# Changes to a minibinder against an extracellular ribonuclease

Target, an extracellular ribonuclease from Mycoplasmatota (possibly a single domain): MVDYVVLVKAAEEFDYYAAIDDNLVGEALLMALRELITETHTHKTTYEELKTYLQDTDEDIDNRDNIILFYSGLSIESTWGENWNREHVWPKNRGWFKESGAGSDLHHLRPADPSVNSSKSNKLFGEVEKEREVMLSELNGGGGSGCYSDATYFEPRDEVKGDVARIIFYLFTRYPESDDYDFTDVAESLELLLEWHNNDPVDEFERLRNDKIAEYQGNRNPYIDNPQYALLIWA

Starting 80-residue binder: MDEEEEEDKRQEIILEYAKSILEAAKEAAKDNPKLKDAYKEIKSAFDKLLKAENNKEARKAFRELIKLYMKFLKDADDDD

Co-folded model of the target and the binder:
Amino acid sequence: MVDYVVLVKAAEEFDYYAAIDDNLVGEALLMALRELITETHTHKTTYEELKTYLQDTDEDIDNRDNIILFYSGLSIESTWGENWNREHVWPKNRGWFKESGAGSDLHHLRPADPSVNSSKSNKLFGEVEKEREVMLSELNGGGGSGCYSDATYFEPRDEVKGDVARIIFYLFTRYPESDDYDFTDVAESLELLLEWHNNDPVDEFERLRNDKIAEYQGNRNPYIDNPQYALLIWA
Amino acid sequence: MDEEEEEDKRQEIILEYAKSILEAAKEAAKDNPKLKDAYKEIKSAFDKLLKAENNKEARKAFRELIKLYMKFLKDADDDD
């Protein structure tokens, strides 16, 4: 959380959250954030557009011809093809959406290795024994992915556990359809996601990504900008 | 996990997050005398969190701590 103080300075001239009352907590805070991120969601990105947009939002800053595959962290050449999928972090079969709305929201979808995506399937996020490592697609050179999977759970690499949690919190906020769902529809528990959120704090890649998405679709993920919101709403 | 275990876990999560805030505020105030009073307010809210007798009191103390920390961040930013 120390990094968080430094990063807040970048937003001081424009405060996207100016209308959010400092005293709001729980459902009142959730509904205020829902209103904000719905009203500012001015461009509804399409599933097709994500083939191009993810190349920018998940760009490897150290090699700008490359895209970072979310779950594994592998950097590969970014051109859309068979080497990466548009991954629904909230599994499509466990949600209210297909490939539009939440199913094509840049705050939701990430690029993923095809074999890692296949192994994740419709599984819940959870922690898995390290003997069960998922392998990268041969298209991406094979080998260990740093992700783990069993019959029930999928565990991404440690470096994106917080990112996963914040994506899920965003979806529960932005989309009223999510009110018919519970955190156990997507993960082992709310408590697991809160732990992942706390233990893997927002980093510079994630903040830059949030900025880029705001340029494309207008709205922000509030749990990246203000991680304390997740605790104020759900803890 | 039953209801009591879930609440205990959430209290642990709140406390762990609050500890990280306290340490961040302490570090920031170390070299900035203007922030020392604000840090003491955050520490007082943290002590209330530790002394909370139930989850309702704990959450209230945590919310106060967050509000004080957000003010602290604004004050730290203005000094630069």

The target site comprised a helical stretch bearing Glu191, Leu194, Glu195 and Asn198, a largely nonpolar patch from Pro227 to Ala235, and a loop around Asn23. The binder faced it with its first and third helices.

All structures and binding outcomes were computed, and none was measured. Each trial changed the best binder so far, called the parent; the contact partners named are target residues.

## Trial 1: phenylalanine 62 to leucine, leucine 73 to valine, aspartate 77 to glutamine

In the binder's third helix, Phe62 rested on Leu231 and Leu232, Leu73 had no lasting contact, and Asp77 lay near the similarly charged Glu12. The variant ranked about level, and the parent was kept. The pose shifted, Val73 reached Tyr4 and the charge repulsion disappeared. Leu62 retained both partners, suggesting that this patch did not require an aromatic ring.

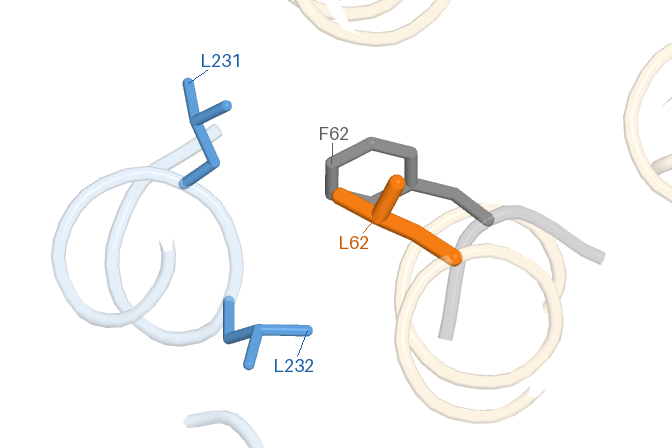
Phenylalanine 62 to leucine beside target Leu231 and Leu232, with the old side chain gray, the new one orange and target residues blue. Here and below, any dashes link polar atoms that lie close in one sampled model; the discussion ignores those that don't recur across predictions.

## Trial 2: asparagine 55 to proline, aspartate 78 to tryptophan

Neither third-helix residue touched the target consistently. The variant was predicted to bind better and became the parent. The replacements made no lasting contacts either, leaving the gain unexplained.

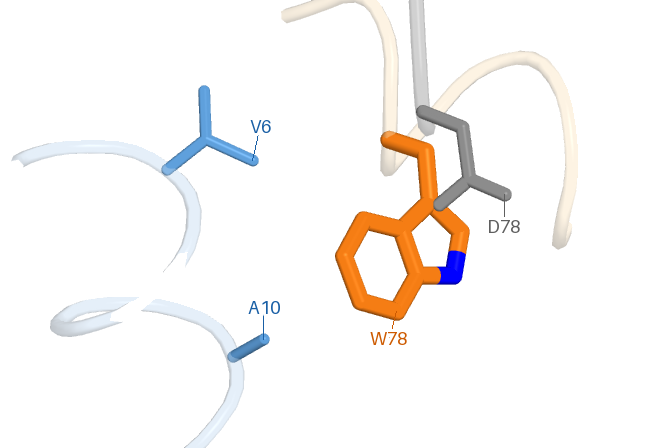
Aspartate 78 to tryptophan, with target Val6 and Ala10.

## Trial 3: arginine 10 to glycine, tyrosine 17 to arginine

In the first helix, Arg10 formed a salt bridge with Glu191. Tyr17 lay against Asn198, Gln228 and Leu231 and hydrogen-bonded to the Gln228 backbone. The variant ranked far worse and was dropped. No reliable pose emerged. Losing the bridge, loosening the helix with glycine or placing a charge against Leu231 could each have contributed.

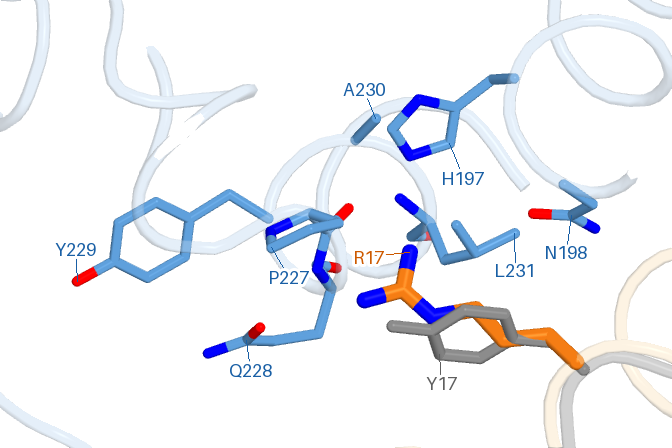
Tyrosine 17 to arginine, overlaid on the parent's pose near target Asn198, Gln228 and Leu231.

## Trial 4: isoleucine 13 to leucine, tyrosine 17 to phenylalanine

Ile13 sat against Glu191, Leu194 and Glu195, one helical turn from Tyr17 and its hydrogen bond to Gln228. Predicted binding improved, and both changes were carried forward. In a shifted pose, Leu13 kept those partners and added a backbone hydrogen bond to Asn198, while Phe17 gained Pro227. The tyrosine hydroxyl appeared dispensable, although neither change could be credited alone.

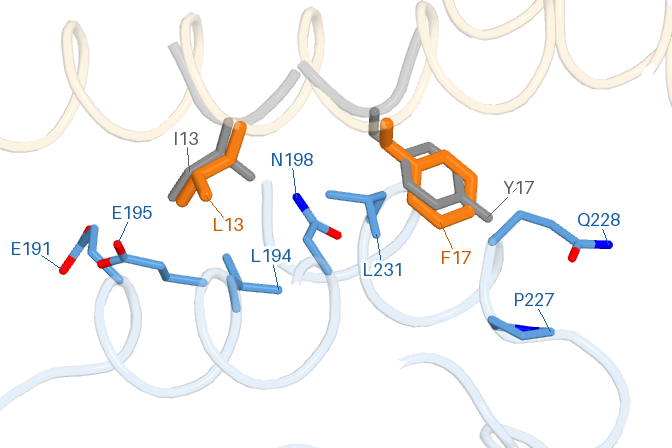
Isoleucine 13 to leucine and tyrosine 17 to phenylalanine, with target Leu194, Asn198, Pro227 and Leu231.

## Trial 5: arginine 10 to alanine, arginine 59 to methionine

Arg10 paired with Glu191, and Arg59, in the third helix, hydrogen-bonded to the Ala235 backbone. This variant was predicted to bind far worse, so the parent stayed. Its placement was uncertain, plausibly because neither new side chain could supply those polar interactions.

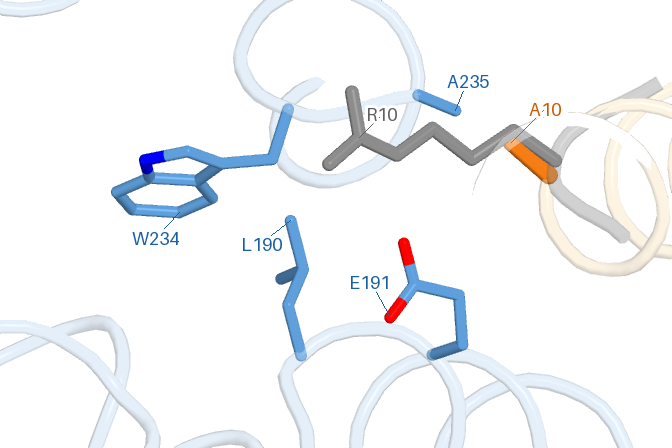
Arginine 10 to alanine, overlaid on the parent's pose near target Glu191 and Ala235.

## Trial 6: arginine 10 to methionine, arginine 59 to alanine

The same arginines, contacting Glu191 and Ala235, were replaced the other way round. The variant ranked far below the parent and was discarded. Again no dependable pose was found. A long nonpolar chain at either position apparently could not offset losing both charges, but which arginine mattered more remained unresolved.

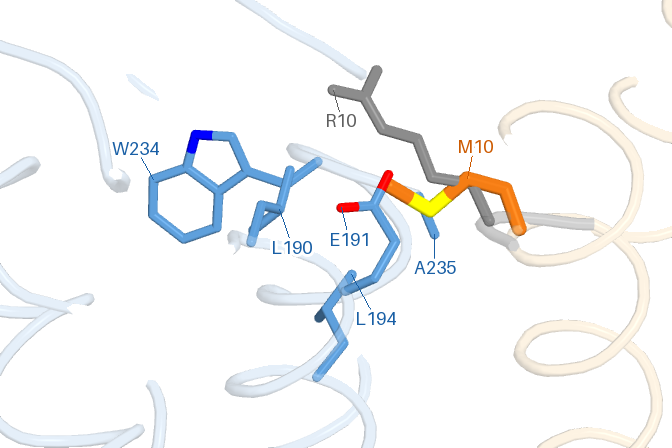
Arginine 10 to methionine, with target Glu191, Leu194 and Ala235.

## Trial 7: glutamate 16 to serine, phenylalanine 17 to asparagine

In the first helix, Glu16 grazed Asn198 and Asn199, while Phe17 covered Asn198, Pro227, Gln228 and Leu231. Predicted binding was far worse, and the parent was retained. The variant could not be placed with confidence. Small, polar asparagine probably covered the ring's surface poorly, though serine may also have weakened the helix.

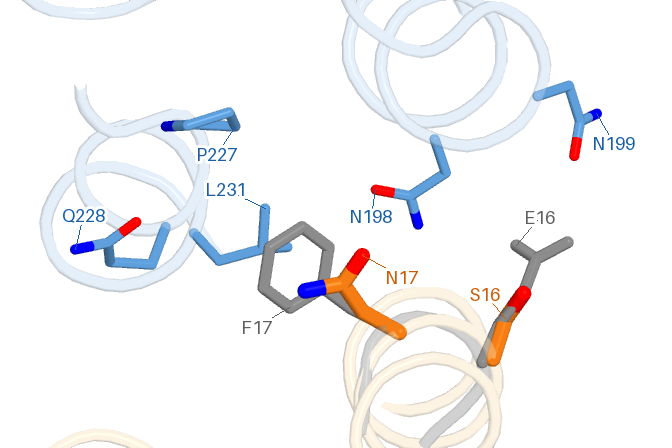
Phenylalanine 17 to asparagine and glutamate 16 to serine, overlaid on the parent's pose near target Asn198, Pro227 and Leu231.

## Trial 8: glutamate 16 to glutamine, alanine 28 to isoleucine, arginine 59 to lysine

Glu16 only brushed Asn198 and Asn199, first-helix Ala28 had no regular partner, and Arg59 bonded to the Ala235 backbone. The combination ranked better and became the parent. Gln16 hydrogen-bonded to both asparagines, plausibly because its amide can donate as well as accept. Lys59 preserved the backbone bond and lay against Val25 and Leu232, while Ile28 remained out of contact. Their separate contributions were unknown.

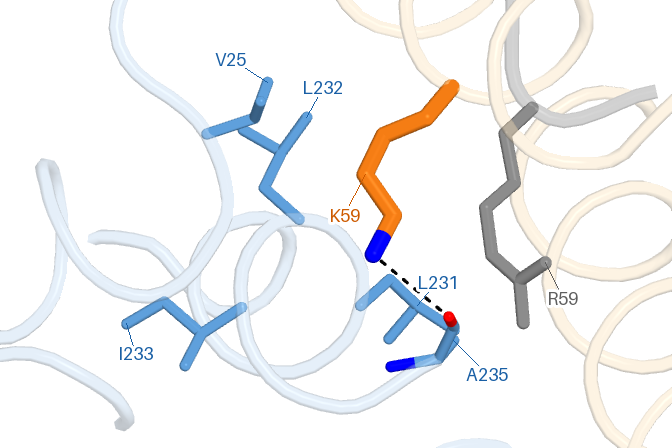
Arginine 59 to lysine, with target Val25, Leu232 and Ala235.

## Trial 9: phenylalanine 17 to leucine, lysine 59 to glutamine, arginine 63 to glutamine

Phe17 covered Pro227, Gln228 and Leu231, and Lys59 bonded to Ala235. Third-helix Arg63 hydrogen-bonded to the backbone of Asp21, Asp22 and Leu24 and lay against Val25 and Leu232. The variant was predicted to bind far worse and was set aside. No credible pose remained. Loss of the ring, the positive charges or both could have been responsible.

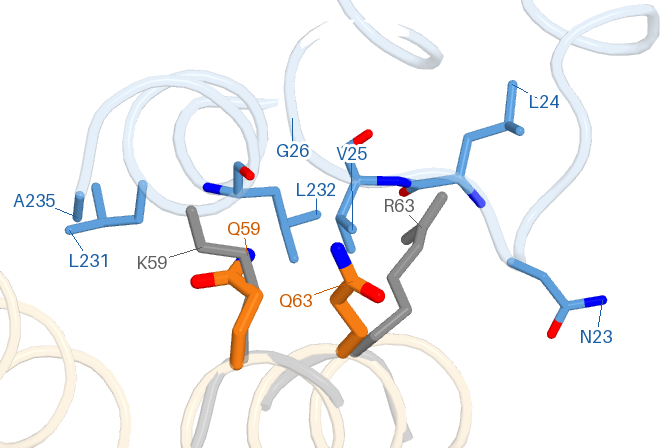
Arginine 63 to glutamine and lysine 59 to glutamine, overlaid on the parent's pose near target Asn23, Val25 and Ala235.

## Trial 10: glutamate 6 to arginine, arginine 63 to alanine, aspartate 80 to glutamine

First-helix Glu6 sat against the like charge of Glu191, Arg63 held the loop around Asn23, and terminal Asp80 had no lasting contact. The variant ranked better and replaced the parent. Arg6 formed a salt bridge with Glu191, Ala63 only skimmed Val25 and Leu232, and Gln80 stayed free. Turning repulsion into attraction was the likeliest benefit, and Arg63's hydrogen bonds appeared expendable in this combination.

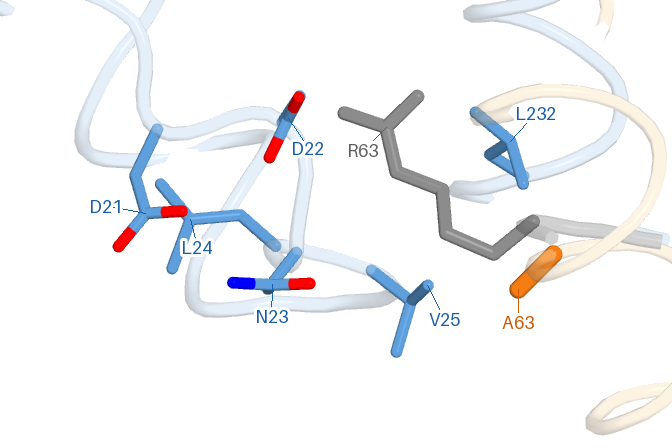
Arginine 63 to alanine, with target Asp22, Asn23, Val25 and Leu232.

## Trial 11: asparagine 32 to phenylalanine, lysine 60 to valine

Neither Asn32, in a loop, nor Lys60, in the third helix, engaged the target steadily. Predicted binding was essentially unchanged, and the parent stood. The new hydrophobic side chains found no partners, which probably explained the lack of effect.

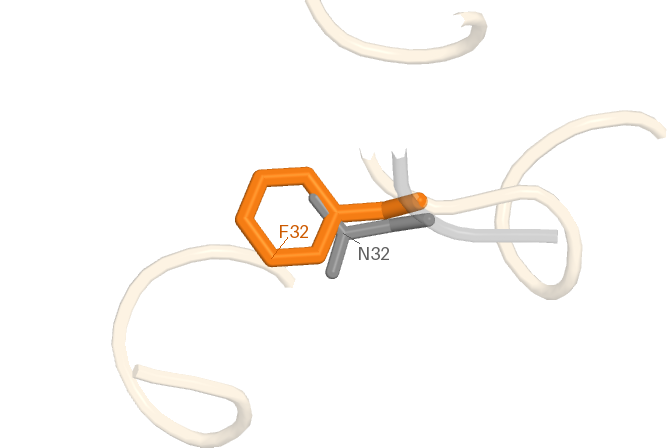
Asparagine 32 to phenylalanine, with no target residue near enough to draw.

## Trial 12: glutamine 16 to proline, aspartate 77 to glutamate

Gln16 hydrogen-bonded to Asn198 and Asn199, whereas Asp77 grazed the target's Lys9. The variant ranked far worse and was not kept. Neither replacement held a contact. Proline was the likelier cause, since it removed the amide's bonds and tends to distort helices.

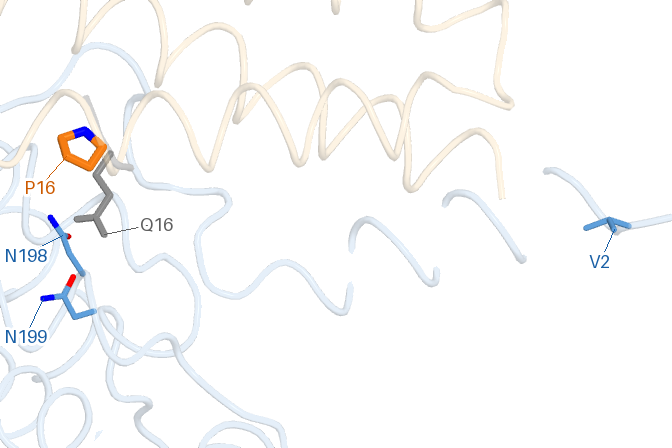
Glutamine 16 to proline, with target Asn198 and Asn199.

## Trial 13: isoleucine 21 to valine, alanine 24 to glutamine, aspartate 77 to glutamate

First-helix Ile21 and Ala24 lacked regular partners, and Asp77 brushed the target's Lys9. The ranking hardly moved, and the parent remained. Val21 and Gln24 stayed out of contact, while Glu77 just reached Val8. This tolerance of Glu77 further implicated proline in the preceding trial.

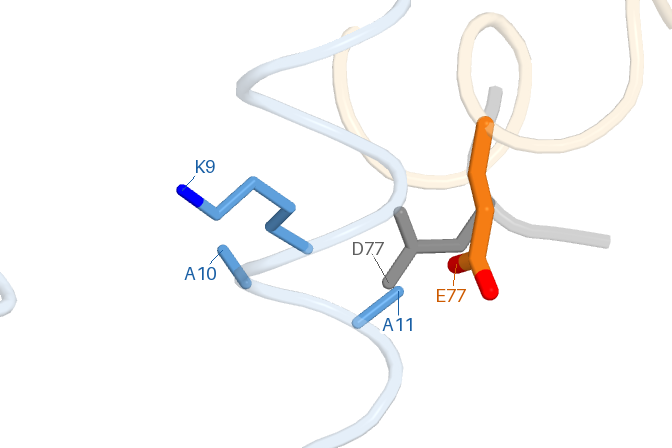
Aspartate 77 to glutamate, with target Lys9, Ala10 and Ala11.

## Trial 14: arginine 6 to asparagine, isoleucine 21 to tyrosine, leucine 73 to tryptophan

Arg6 paired with Glu191, Ile21 had no steady partner, and Leu73 now rested on Val8. The variant was predicted to bind far worse and was dropped. In a shifted pose, Tyr21 hydrogen-bonded to Asn198 and touched Leu231, but Asn6 only grazed Glu191 and Trp73 lost contact. The binder's Lys9 lost its salt bridge to Glu195, and Leu13 left Leu194 and Asn198. These losses apparently outweighed the new contacts.

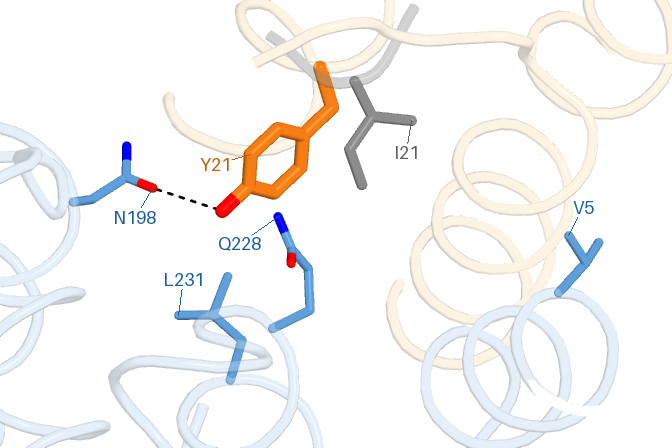
Isoleucine 21 to tyrosine, with target Asn198, Gln228 and Leu231.

## Trial 15: lysine 60 to isoleucine, phenylalanine 62 to leucine, aspartate 77 to alanine

Lys60 had no lasting contact, Phe62 lay on Leu231 and Leu232, and Asp77 skimmed the target's Lys9. The variant ranked about the same, leaving the parent in place. Ile60 grazed Val25, Leu62 kept only Leu232, and Ala77 was free. As the pose shifted, the binder's Lys59 gained packing while its Lys9 lost the bridge to Glu195, effects that may have cancelled.

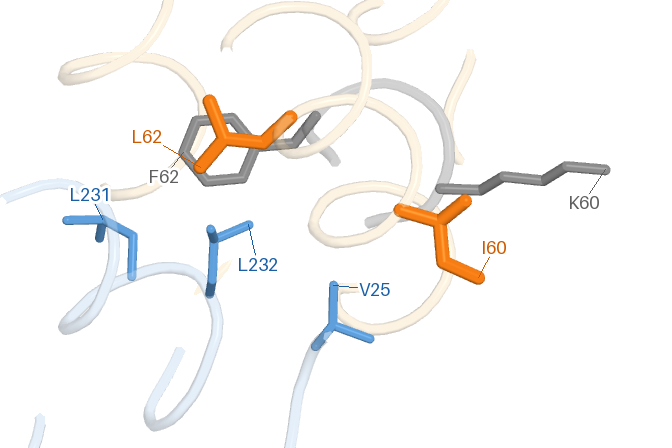
Phenylalanine 62 to leucine and lysine 60 to isoleucine, with target Val25, Leu231 and Leu232.

## The final design

The best design came from trial 10 and accumulated the changes of trials 2, 4, 8 and 10. It ranked far better than the start, with a confidently predicted interface.

Final sequence: MDEEEREDKRQELILQFAKSILEAAKEIAKDNPKLKDAYKEIKSAFDKLLKAENPKEAKKAFAELIKLYMKFLKDADWDQ

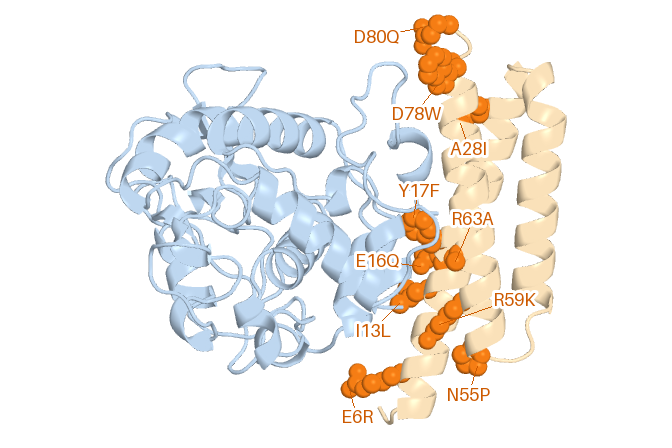
The final complex, with the target pale blue, the binder pale orange and side chains differing from the start as orange spheres.

## What the predictions favored

The predictions favored positive side chains at binder positions 6, 9 and 10, facing target Glu191 and Glu195. Further along that helix, they favored leucine at 13 against Leu194, glutamine at 16 for Asn198 and Asn199, and an aromatic ring at 17 over Pro227, Gln228 and Leu231.

In the third helix, the better-ranked designs kept lysine or arginine at 59 for the Ala235 backbone and hydrophobic residues at 62 and 66 against the Leu231–Leu232 patch. Leucine was tolerated at 62, and alanine at 63. Binder Ile14 on Ala235, Lys67 on Asn23 and Leu73 on Val8 completed the interface.

The predictions argued against an acid facing Glu191, proline at 16, losing the ring at 17, and removing the charges at 10 and 59 together. Because every trial combined changes, these preferences remained inferences.